User: What is the target, and where does the binder sit?

Target sequence: MTISEKSNESELYGERFISDAEIVCFPNPSPNRTYEISIELPEFTCQCPFSGYPDFAIIRLLYQPGEKVLELKSMKLYVNSFRNRKISHEEVANKMLDDFVAAANPSWMQLEADFNPRGNVHTVVRVSHGLKNNC

Starting binder: MTERERRRVEMLAFIFVEDIEEEFGKDATEEEAKEFQRRKYEKLKNYFPEGVRKVFKKYVDIIGEEAYKLLKQ

Predicted starting complex, target first:
Amino acid sequence: MTISEKSNESELYGERFISDAEIVCFPNPSPNRTYEISIELPEFTCQCPFSGYPDFAIIRLLYQPGEKVLELKSMKLYVNSFRNRKISHEEVANKMLDDFVAAANPSWMQLEADFNPRGNVHTVVRVSHGLKNNC
Amino acid sequence: MTERERRRVEMLAFIFVEDIEEEFGKDATEEEAKEFQRRKYEKLKNYFPEGVRKVFKKYVDIIGEEAYKLLKQ
């Protein structure tokens, strides 16, 4: 039996087209309280769109939940799916914010992508959704 | 089962395996894992995106089976 190569290539292609269906949420246990959830993902990786070399970042997500809270393992899988994706710093920060917002519908969310310096440039992209309330 | 469905089944097994261990211990049986997943589907179904919810419903016992395998690794 010859070994098929289709499954490996299909999995990489499928990962590229995976939508927000990979992010799931649980019920907010305290929907009537205003509070913040802070999540740090220190080993984010994507690829430079021009060179293909890896870009490394710390992702700092801070949000005030509505009815739902992000489930952390699915979020980790979603974030790790960018490892082989060629995408700019600005594009990936905005895309991740939009996808988290679509999944969790938070009252407020901020995503910070703190990229490792390259050359003499250190880029931090900070994007937000909604209006932050007192907590 | 499509490749997209398979990956969703694997994701759902992965997100619940530690909860199964917490409730039943490392000695959890395959049937306990399946029963856990049935309970979680009913409790959580309205919080999942429609595509994930449909896969969870359709393959709930297979998700339990996969979570059991992960627990026994």

Advisor: The target is NADPH-dependent 7-cyano-7-deazaguanine reductase from Prochlorococcus marinus. Its site includes a nonpolar patch (V24, F26, P27), a helix bearing K73, S74 and L77, and a charged loop (R16, D20, E22). The 73-residue minibinder lays its first helix across this site, with later residues covering the patch. All structures and binding outcomes here are computed, not measured.

User: What happens with E to L at binder position 30 and E to K at position 65?

Advisor: Predicted binding is about the same, so the starting design remains the incumbent, the best so far. Neither position steadily touches the target before or after, though some contacts change elsewhere.

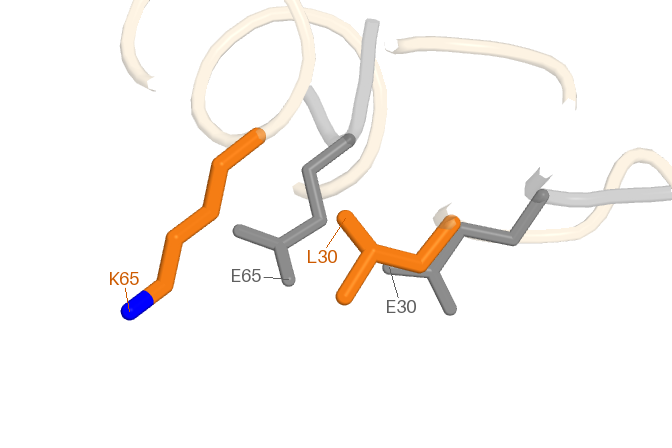
E to L at position 30 and E to K at position 65, old side chains gray and new orange, with no target residues (otherwise blue) near enough to draw. Throughout, dashed lines are the polar contacts of just the one model drawn; a bond that most other predictions lack is treated as absent in the text.

User: And M to H at position 11?

Advisor: This is predicted to diminish binding and is dropped. M11 rests against the target's E22, S74 and L77, whereas the variant cannot be reliably placed. Polar histidine may fit there less well than flexible, nonpolar methionine.

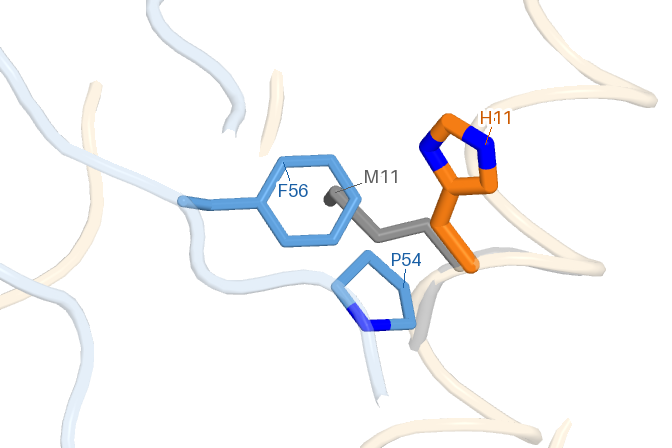
M to H at position 11, the old binder overlaid on the new pose, with target P54 and F56.

User: What about F to L at position 14 with Y to F at position 47?

Advisor: The pair is predicted to boost binding slightly and becomes the incumbent. L14 only grazes the target's K73 and L77, where phenylalanine packed, while F47 keeps tyrosine's contacts with target P27 and K68. These contacts do not explain the gain.

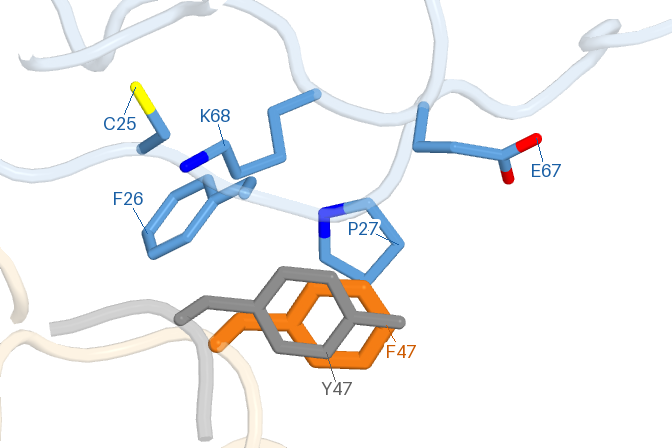
Y to F at position 47, with target F26, P27 and K68.

User: E to D at position 18?

Advisor: Predicted binding hardly moves, and E18 stays. The shorter aspartate keeps the salt bridge to target K73 but loses the packing against it, while the binder's first helix picks up contacts with target M1.

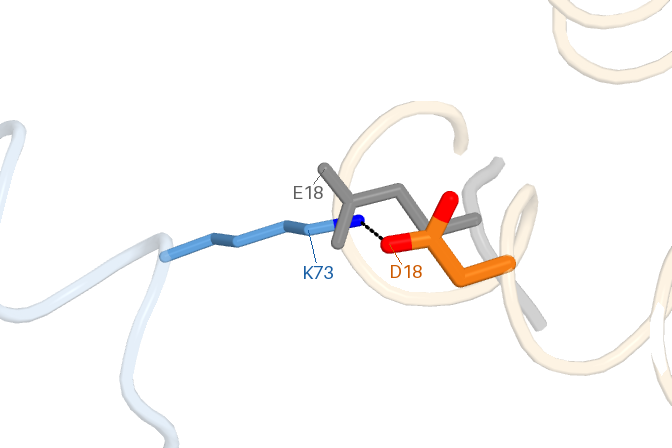
E to D at position 18, with target K73.

User: How about L to Y at position 14 and F to Y at position 47?

Advisor: The incumbent stands, with binding predicted to be about level. Y14 lies against target F17, K73 and L77, reaching more than leucine does, and Y47 retains target P27 and K68. Elsewhere, losses such as binder M11 leaving target S74 and L77 may offset this.

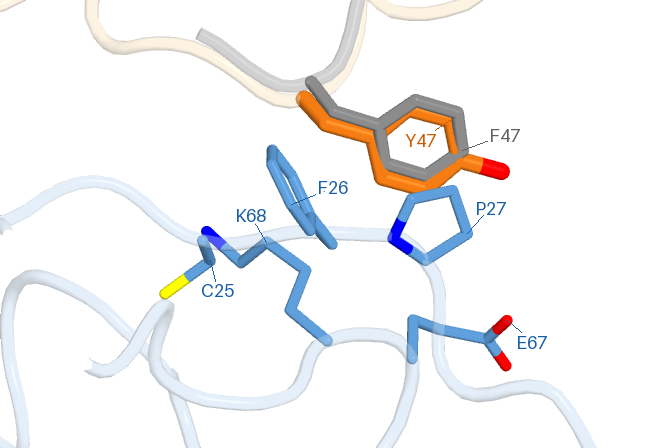
F to Y at position 47, with target F26, P27 and K68.

User: And L to Y at position 14 with V to S at position 55?

Advisor: This variant is predicted to boost binding greatly and takes over. Where leucine made glancing contact, Y14 packs against target K73 and L77, hydrogen-bonds to K76 and makes a backbone hydrogen bond to K73. A ring with a polar tip plausibly suits these lysines. Position 55 has no stable target contact either way, but neither substitution is tested alone, so the credit belongs to the pair.

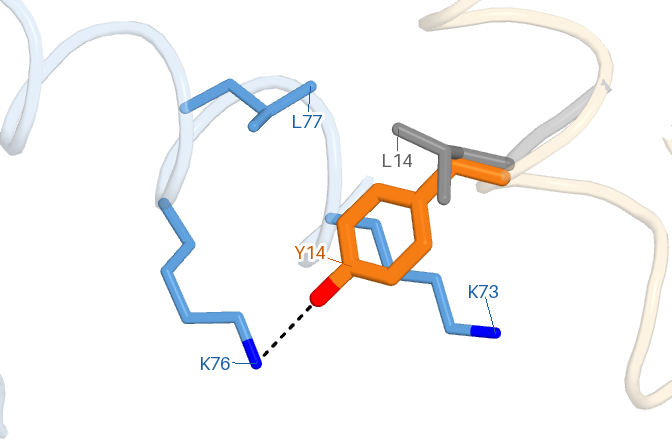
L to Y at position 14, with target K73, K76 and L77.

User: What of Y to L at position 14 and F to L at position 47?

Advisor: Together they are predicted to diminish binding sharply, so both rings stay. Y14 engages the target helix and F47 meets target P27 and K68, but no dependable pose emerges with the leucines. Lost ring surface or hydrogen bonds could be responsible.

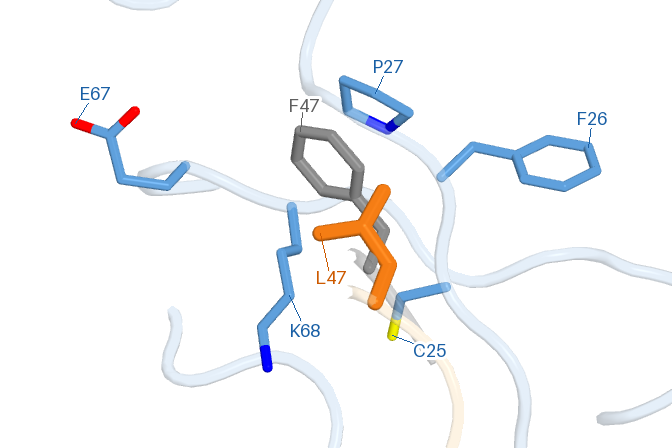
F to L at position 47, with target F26, P27 and K68.

User: M to H at position 11 plus I to E at position 15?

Advisor: This is predicted to diminish binding greatly and is discarded. M11 touches target S74 and L77, and I15 touches target E71; the variant's placement is uncertain. Glutamate might be repelled by E71, though histidine is already unfavorable alone.

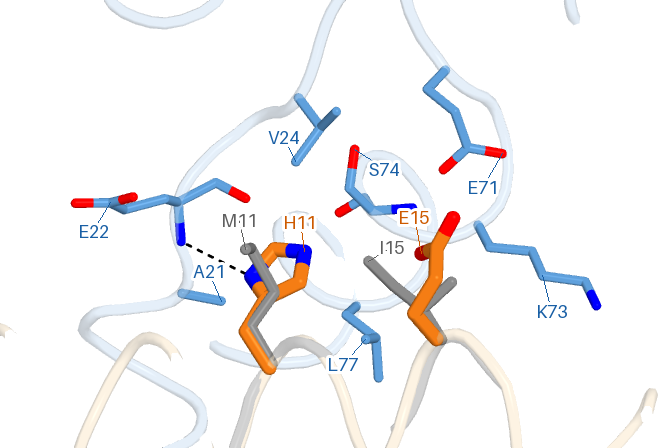
M to H at position 11 and I to E at position 15, overlaid on the new pose, with target E71, S74 and L77.

User: What does E to D at position 18 do in this incumbent?

Advisor: Here it is predicted to boost binding slightly and is carried forward. Both acids form a salt bridge with target K73, so the contacts leave the small gain unexplained.

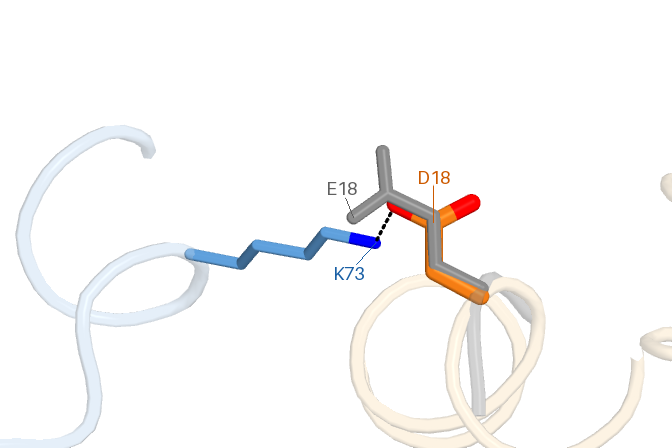
E to D at position 18, with target K73.

User: And F to Y at position 47 alone?

Advisor: Little change in binding is predicted, and F47 remains. Either ring sits against target P27 and K68, suggesting the hydroxyl adds little.

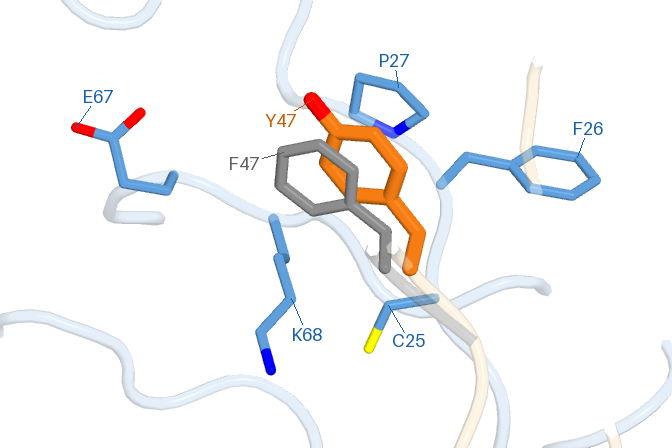
F to Y at position 47, with target F26, P27 and K68.

User: R to K at position 7 with F to I at position 47?

Advisor: Predicted binding holds steady, and neither is adopted. Lysine preserves arginine's salt bridge to target D20, without the packing. I47 covers target F26 as well as P27 and K68, so a ring seems optional there.

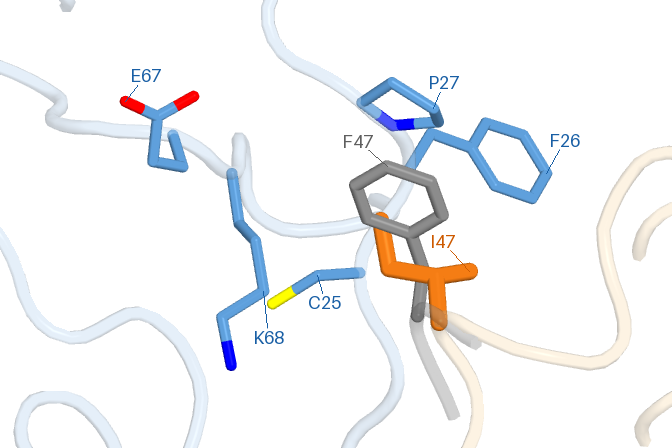
F to I at position 47, with target F26, P27 and K68.

User: What about R to N at position 7?

Advisor: The substitution is predicted to diminish binding steeply, leaving the incumbent in place. R7 packs and pairs with target D20, while the variant has no trustworthy pose. Neutral asparagine cannot form that salt bridge, and perhaps nothing compensates in this sequence.

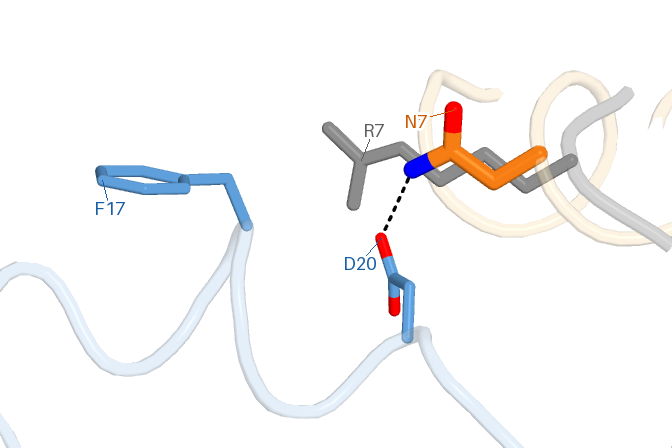
R to N at position 7, with target F17 and D20.

User: I to Y at position 15 and F to L at position 48?

Advisor: These are predicted to diminish binding greatly and are set aside. I15 meets target E71 and F48 covers target V24 and F26, but the replacements cannot be positioned with confidence. Tyrosine may be too bulky, or leucine too small.

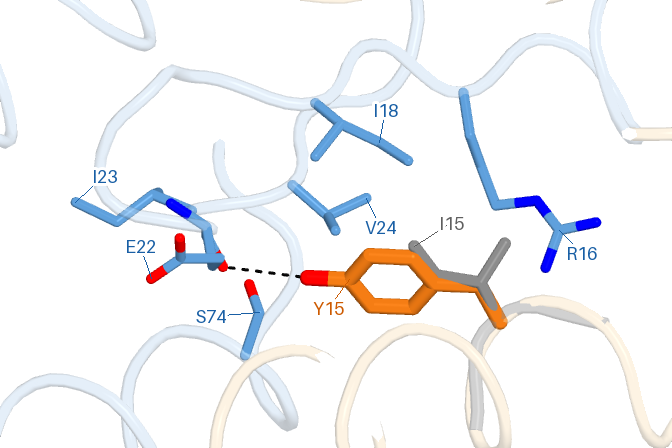
I to Y at position 15, overlaid on the new pose, with target E22, V24 and S74.

User: And I to A at position 15 with D to G at position 18?

Advisor: The incumbent stays, as this is predicted to diminish binding severely. No reliable pose results. Trimming these side chains probably sacrifices the packing with target E71 and the salt bridge to target K73, and glycine may loosen the helix.

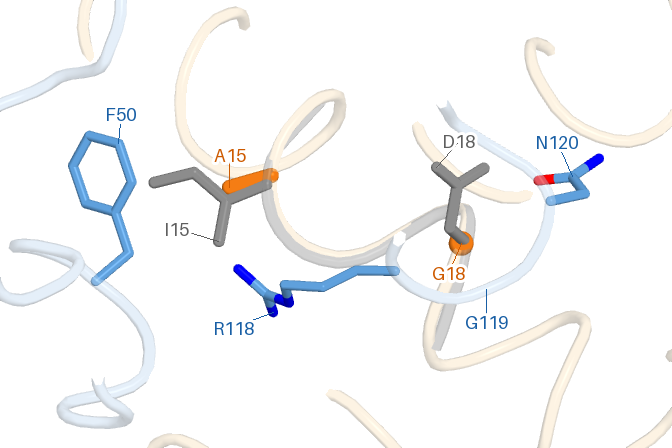
I to A at position 15 and D to G at position 18, overlaid on the new pose, with target F50, R118 and N120.

User: R to K at position 4 with R to N at position 7?

Advisor: This combination is predicted to boost binding and becomes the incumbent. The arginines' salt bridges to target E22 and D20 are lost: K4 merely brushes those residues, and N7 settles against target I18. The pose shifts, pairing binder E10 with target R16 and bringing binder Y14 onto target Y13 and G14. That rearrangement may explain why asparagine is tolerated here but not alone.

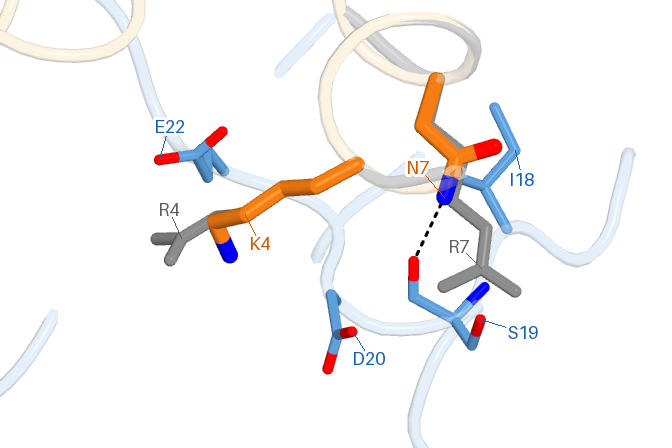
R to K at position 4 and R to N at position 7, overlaid on the new pose, with target I18, D20 and E22.

User: Which design is best overall?

Advisor: It is this incumbent: MTEKERNRVEMLAYIFVDDIEEEFGKDATEEEAKEFQRRKYEKLKNFFPEGVRKSFKKYVDIIGEEAYKLLKQ

Its substitutions leave K4, N7, Y14, D18, F47 and S55, together predicted to boost binding greatly over the start. Confidence in the modelled interface is moderate.

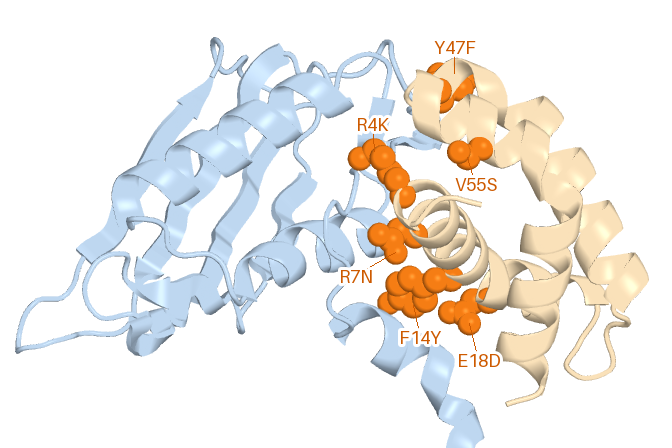
The final complex, target pale blue and binder pale orange, with side chains that differ from the start as orange spheres.

User: What does this target want from a binder?

Advisor: Along the target's E71 to L77 stretch, the predictions favor nonpolar M11 and I15, tyrosine at 14 (adopted alongside S55), and an acid at 18 to pair with target K73. Over the target's V24, F26 and P27, the favored designs keep hydrophobic F16, L44, F48 and V52, with phenylalanine, tyrosine or isoleucine at 47. At the charged loop, binder R8 and E10 complement target E22 and R16.

The predictions disfavor histidine at 11 and asparagine at 7 without K4. They also disfavor leucine at both 14 and 47, and glutamate, tyrosine or alanine at 15, leucine at 48 and glycine at 18, although these appear only in paired substitutions, so their individual effects are unresolved.